User: The target is TsaE, a tRNA threonylcarbamoyladenosine biosynthesis protein from Maritalea: MIHDDQLSIILVSERATLDFAKMLYSLMQPGDIVTLTGDLGAGKSFLARALLRHAANDPELEVPSPTFSLVQNYQLPNQSFLHADLYRLSDESEAQELGLFDDDQAVLLIEWPERLPGLVERATFNLSLHLISEMLDGRTLHVWGEPTRLEALAHVVESGSDSGIKLI

The starting binder is a nanobody: QWQLVESGGGLVQAGGSLRLSCTASGFPVSNVVIGWYRQTAGNEREWVAFIAREDNTVYADSVKGRFTISRDNAKNTVYLQMNSLKPEDTAVYYCATGRRRPGGGISWGQGTPVTVSS

Predicted complex (target, then binder):
Amino acid sequence: MIHDDQLSIILVSERATLDFAKMLYSLMQPGDIVTLTGDLGAGKSFLARALLRHAANDPELEVPSPTFSLVQNYQLPNQSFLHADLYRLSDESEAQELGLFDDDQAVLLIEWPERLPGLVERATFNLSLHLISEMLDGRTLHVWGEPTRLEALAHVVESGSDSGIKLI
Amino acid sequence: QWQLVESGGGLVQAGGSLRLSCTASGFPVSNVVIGWYRQTAGNEREWVAFIAREDNTVYADSVKGRFTISRDNAKNTVYLQMNSLKPEDTAVYYCATGRRRPGGGISWGQGTPVTVSS
Repeated sequence: MIHDDQLSIILVSERATLDFAKMLYSLMQPGDIVTLTGDLGAGKSFLARALLRHAANDPELEVPSPTFSLVQNYQLPNQSFLHADLYRLSDESEAQELGLFDDDQAVLLIEWPERLPGLVERATFNLSLHLISEMLDGRTLHVWGEPTRLEALAHVVESGSDSGIKLI
Repeated sequence: QWQLVESGGGLVQAGGSLRLSCTASGFPVSNVVIGWYRQTAGNEREWVAFIAREDNTVYADSVKGRFTISRDNAKNTVYLQMNSLKPEDTAVYYCATGRRRPGGGISWGQGTPVTVSS
């Protein structure tokens, strides 16, 4: 992991995490791969759900955990998504059988990406969420991936004054 | 092949206006991020603005309030409206997308030169 090409962001509240999900969605393009890692209970699934509900323009969208199914498909009007949790992935061939990479227009939201070797290196954005001990709903977010895509994200974060989303 | 072609550059007096066009072929502009960049001789390319999904726009501090980026999906074109131009806006302007092409990376075109005279 090359940490010199990394963004570090503070999300000061749950509202900031919701706002970040909207910001991230605005920068997504067909075929993007986004990985989600970090502390247990840090909100990886919360972030994925917020993003999918925003993309669907439906705050009530059912976003069940893909723990059992491994992959959930969302054919939304403006962008299709696959939300995956690879914790229980048995091997690389199972990812092919599940069709994880079959739709090159879909955006992939992938939890536990380390279960599939090489995935992090292919990703557009790799996100790592961490708890902040003195800030109950606050999170530290680390982002790395494709350099030009990281630059765009940095510009969006820097332009958003008073949002509770702070680039370090 | 995916292509972005810049046009609309030229010579303009300080205080004047100019509109640049970035026309895409091979993919629709409606669901990608398109950015404008500029470069002066001997310097690295400088980011100017981009337009993202849902017409979210972001501008460099040096152009805020003077430049406006917009998108026309029917013409598959992104525009940069440049108002209140200053001599320091003189540069070659490029548009680019972060959407990955086969082989990776950003492909930079010829650009469109803009000269702002005093």

Where do they meet?

Expert: On a patch centred on target residues Tyr25 to Pro30 and the helix from Thr148 to Val156. The nanobody's CDR1 lies against Leu27, Gln29 and Pro30, its CDR2 spans Tyr25, Ser26 and that helix, and its CDR3 reaches Glu146. Numbering is sequential along each chain and follows no antibody scheme. All structures and binding effects here are computed, not measured.

User: Each round mutates the baseline, the best design so far. Predict the consequence of E54Y for target engagement.

Expert: Probably much weaker engagement. In CDR2, Glu54 rests against target Tyr25 and hydrogen-bonds to target His54. The tyrosine variant has no reliable modelled placement, so loss of that bond is only a possible cause.

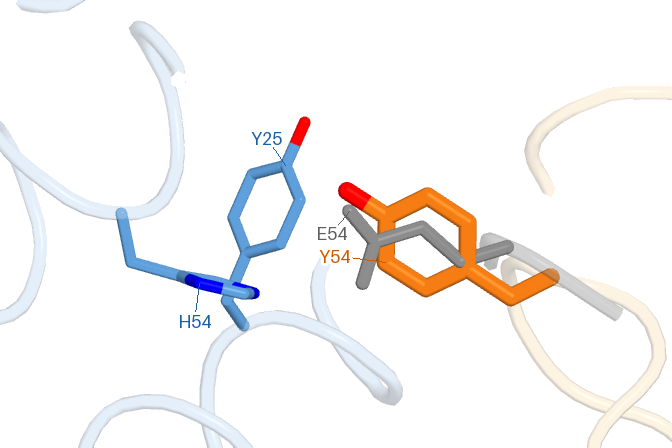
E54Y beside target Tyr25 and His54, with the old side chain gray, the new one orange and target residues blue. Each close-up shows one of several predicted models, with close polar atoms joined by dashes; the text follows the consensus of the predictions, so the two can differ.

User: Should I expect F50I with R53Y to boost binding?

Expert: No, expect a steep decline. In CDR2, Phe50 covers target Leu27, Ala152 and Val156, while Arg53 hydrogen-bonds to target Tyr25, Gln79 and the backbones of Ser26, Met28 and Asn78. The variant cannot be placed with confidence, and neither mutation can be blamed alone.

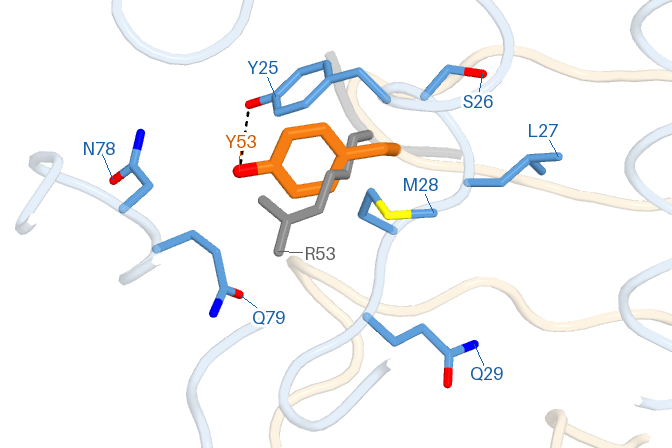
R53Y with target Tyr25, Ser26, Met28, Asn78 and Gln79.

User: Does N31Q with R99Y strengthen or weaken the complex?

Expert: Strengthens it, by prediction, and both enter the baseline. In CDR1, Gln31 only grazes target Pro30, where Asn31 sat closely. In CDR3, Tyr99 keeps arginine's contacts with target Pro30 and Gln105, while the backbone bond to target Gln29 passes to binder Gly98. Binder Asn56 gains a hydrogen bond to target Ser26, but some packing elsewhere is lost, leaving the gain without a clear cause.

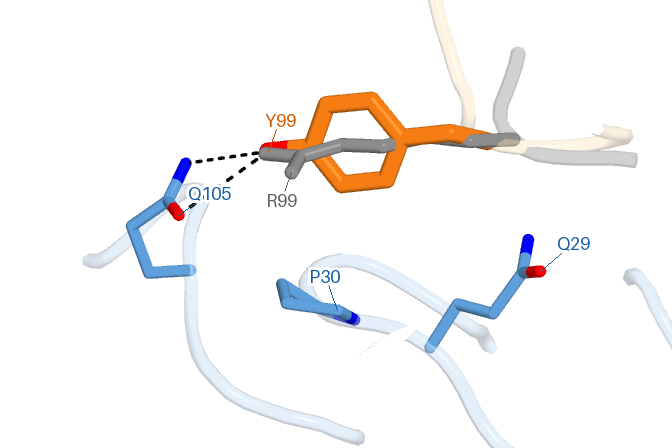
R99Y with target Gln29, Pro30 and Gln105.

User: Predict the consequence of V32Y for target engagement.

Expert: Probably much stronger engagement, so it joins the baseline. Val32 in CDR1 touches only target Gln29, whereas tyrosine also reaches Pro30. Aromatic rings sit well against proline, which plausibly explains the gain.

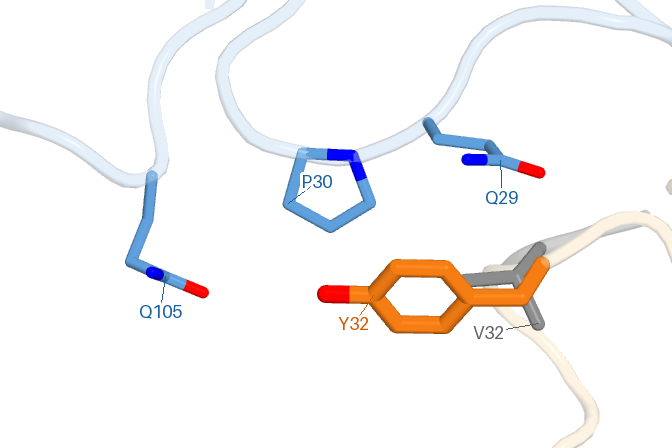
V32Y with target Gln29, Pro30 and Gln105.

User: Should I expect E54F with R100K to boost binding?

Expert: No, expect a large decline. Phe54 still meets target Tyr25 but loses target His54, and binder Asn56 leaves target Ser26. In CDR3, Lys100 trades arginine's salt bridge with target Glu146 for a hydrogen bond to the target's Arg122 backbone. Either mutation could be costly.

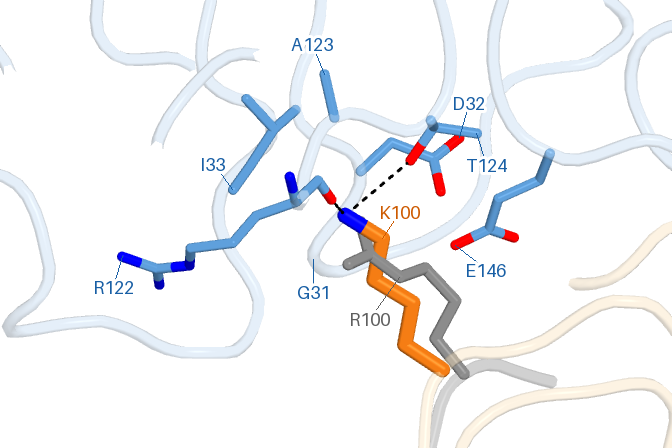
R100K with target Asp32, Arg122 and Glu146.

User: Does E54W with G98T strengthen or weaken the complex?

Expert: Weakens it greatly, in the prediction. Thr98 hydrogen-bonds to target Gln29, which Gly98 only skims in this baseline. However, Trp54 loses target His54, and binder Ala52 and Arg53 lose packing in the target's Tyr25 and Ser26 area. The bulky indole may be displacing CDR2.

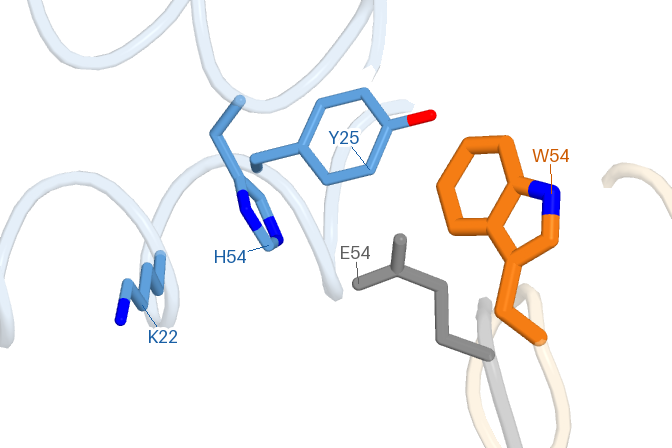
E54W with target Lys22, Tyr25 and His54.

User: Predict the consequence of Q31N with N56K.

Expert: Probably no real change in engagement, so the baseline stays. Binder residue 31 now lies against target Pro30 as either amide. Lys56 gives up asparagine's hydrogen bond and close fit with target Ser26, suggesting that these are dispensable.

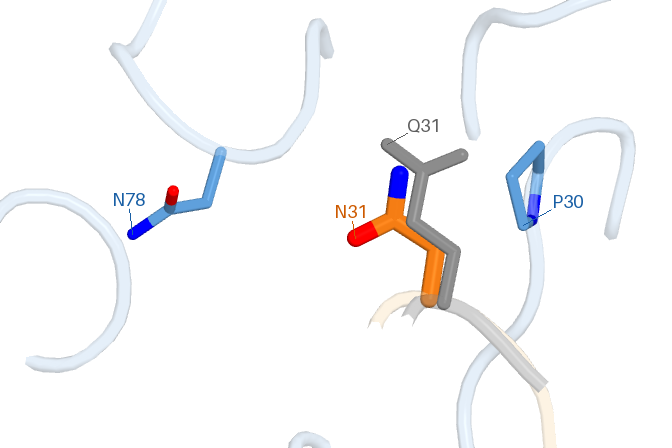
Q31N with target Pro30 and Asn78.

User: Should I expect Q31N with R53K to boost binding?

Expert: No, expect a decline. Asn31 keeps its contact with target Pro30. Lys53 bonds to the target backbone at Tyr25, Ser26 and Met28, but lacks arginine's links to Asn78 and Gln79. A single amine probably cannot bridge as widely as a guanidinium group, though this round does not isolate that effect.

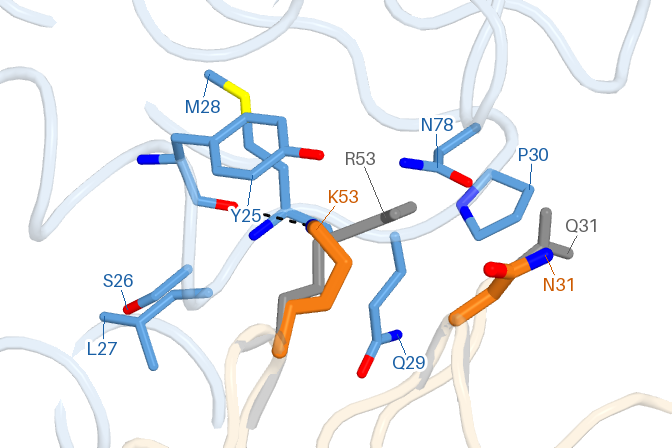
R53K and Q31N with target Tyr25, Met28, Pro30 and Asn78.

User: Does E54V with N56Q strengthen or weaken the complex?

Expert: Weakens it, as modelled. Val54 stays against target Tyr25 and Gln56 against target Ser26, but the hydrogen bonds to target His54 and Ser26 are gone. Since binder Asn56 seemed replaceable earlier, losing the glutamate is the likelier cause.

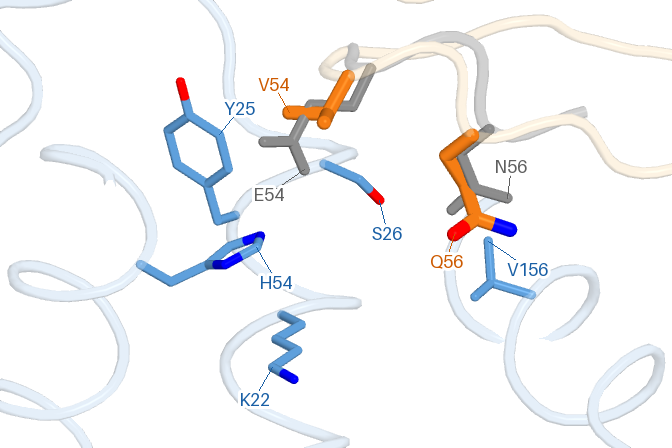
E54V and N56Q with target Tyr25, Ser26 and His54.

User: Predict the consequence of E54F alone.

Expert: Probably much weaker engagement. The ring touches target Tyr25 but cannot replace glutamate's hydrogen bond to target His54, and binder Asn56 again parts from target Ser26. This mutation is damaging even without R100K, suggesting that the spot needs a polar partner more than extra hydrophobic surface.

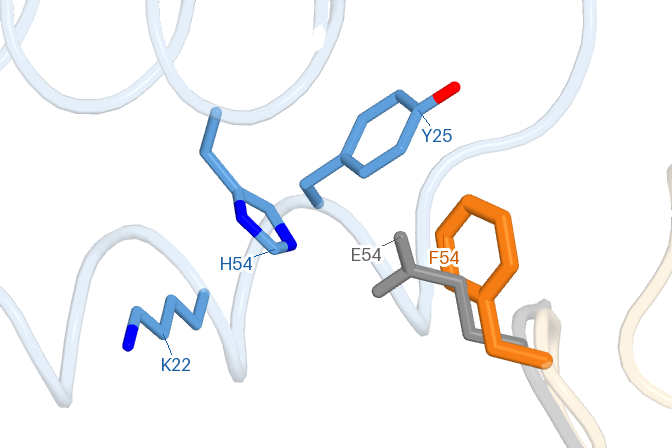
E54F with target Lys22, Tyr25 and His54.

User: Should I expect Y99R with R100S to boost binding?

Expert: Yes, a boost is predicted, and both are carried forward. Binder residue 99 makes only glancing contact before and after. Ser100 gives up the salt bridge to target Glu146, but nestles against target Gly31 and hydrogen-bonds to target Asp32 and the Pro30 backbone. A small hydroxyl side chain seems to suit this loop, although the two mutations are not tested separately.

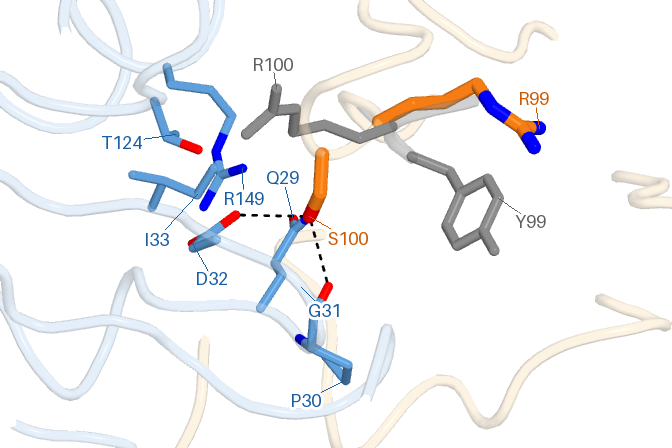
R100S and Y99R with target Gln29, Pro30, Gly31, Asp32 and Arg149.

User: Does F50Y with R53M strengthen or weaken the complex?

Expert: It is predicted to weaken it sharply. Tyr50 brings a hydroxyl to a largely hydrophobic patch and loses phenylalanine's contacts with target Leu27 and Val156. Met53 keeps the backbone bond to target Ser26, but cannot supply arginine's hydrogen bonds to Met28, Asn78 and Gln79. Both losses may contribute.

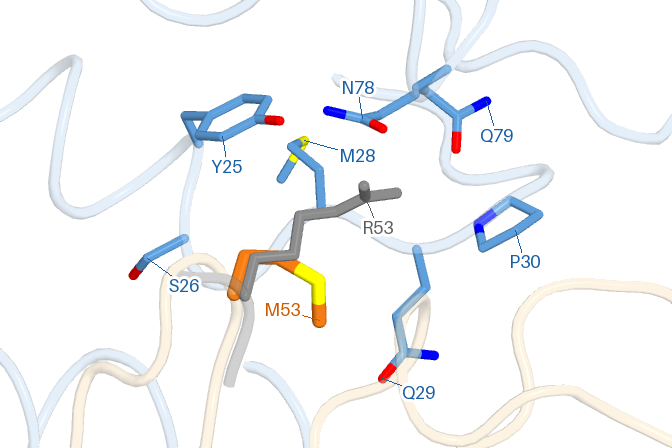
R53M with target Tyr25, Ser26, Met28, Asn78 and Gln79.

User: Predict the consequence of Y32Q with V33H.

Expert: Probably far weaker engagement. In the baseline, Tyr32 covers target Gln29 and Pro30, while Val33 meets target Leu27 and bonds to Gln29 through its backbone. No trustworthy arrangement emerges for the variant, so the missing ring and crowding by histidine are only candidate explanations.

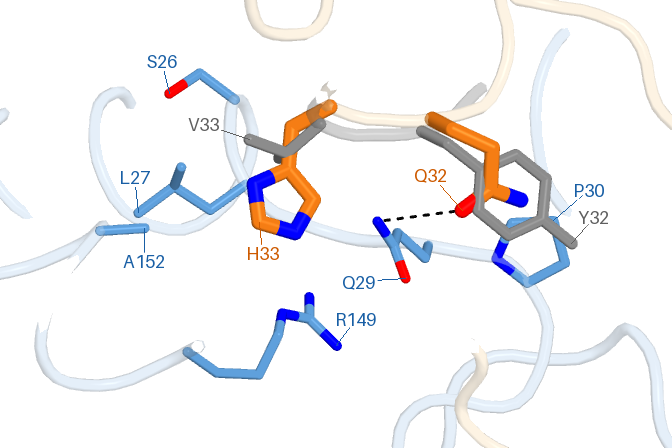
V33H and Y32Q with target Leu27, Gln29 and Pro30.

User: Should I expect E54T with S100Y to boost binding?

Expert: No, expect a large drop. Threonine may be too short to reach target His54 as glutamate does, and tyrosine too large for serine's place beside target Gly31 and Asp32. Both ideas are tentative, because how this variant sits is uncertain.

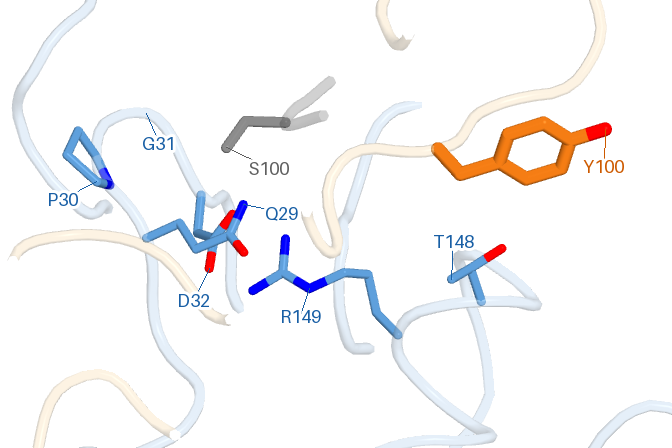
S100Y laid onto the baseline's pose, with target Pro30, Gly31 and Asp32.

User: Does R53K with G98D strengthen or weaken the complex?

Expert: Does neither appreciably, by prediction, so the baseline holds. Lys53 again loses target Asn78 and Gln79. Asp98 keeps the backbone bond that glycine makes here to target Gln29 and adds contact with target Arg149. An acid near that positive side chain might offset a cost from lysine.

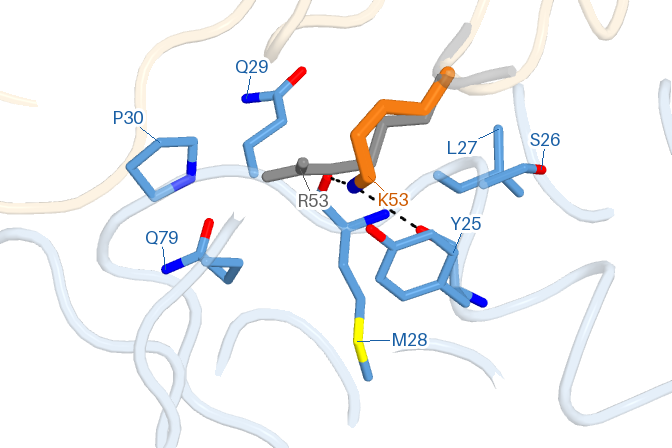
R53K with target Tyr25, Ser26, Met28 and Gln79.

User: Which design ranks best overall?

Expert: The one carrying N31Q, V32Y and R100S, with residue 99 back to arginine. It is predicted to bind far better than the start, with a confidently modelled interface.

Its sequence is: QWQLVESGGGLVQAGGSLRLSCTASGFPVSQYVIGWYRQTAGNEREWVAFIAREDNTVYADSVKGRFTISRDNAKNTVYLQMNSLKPEDTAVYYCATGRSRPGGGISWGQGTPVTVSS

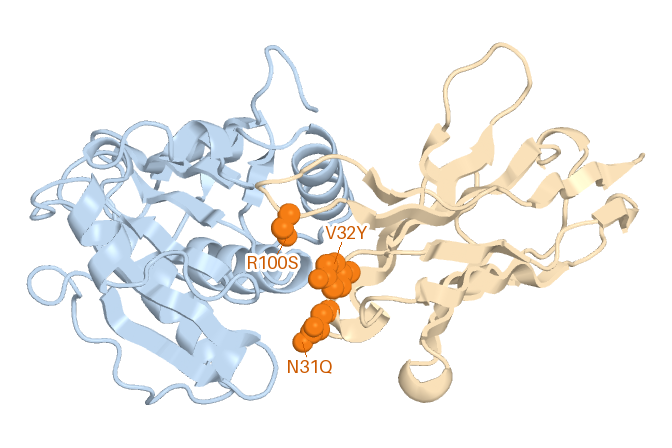
The whole final complex, with the target pale blue, the binder pale orange and side chains that differ from the start as orange spheres.

User: What does this target want from a binder?

Expert: The predictions favor close cover of the target's Gln29 to Asp32 loop, with tyrosine at binder position 32 and, less certainly, a small hydrogen-bonding residue such as serine at 100. In CDR2, they favor glutamate at 54 facing target His54. Paired mutations also support hydrophobic Phe50 and compact Val33 against target Leu27, and Arg53 bridging target Met28, Asn78 and Gln79, although lysine is tolerated there alongside binder Asp98.

Binder positions 31, 56 and 99 appear more forgiving. The predictions argue against aromatic or hydrophobic replacements for Glu54, and against variants that strip position 53 of its long, positively charged hydrogen-bond donor.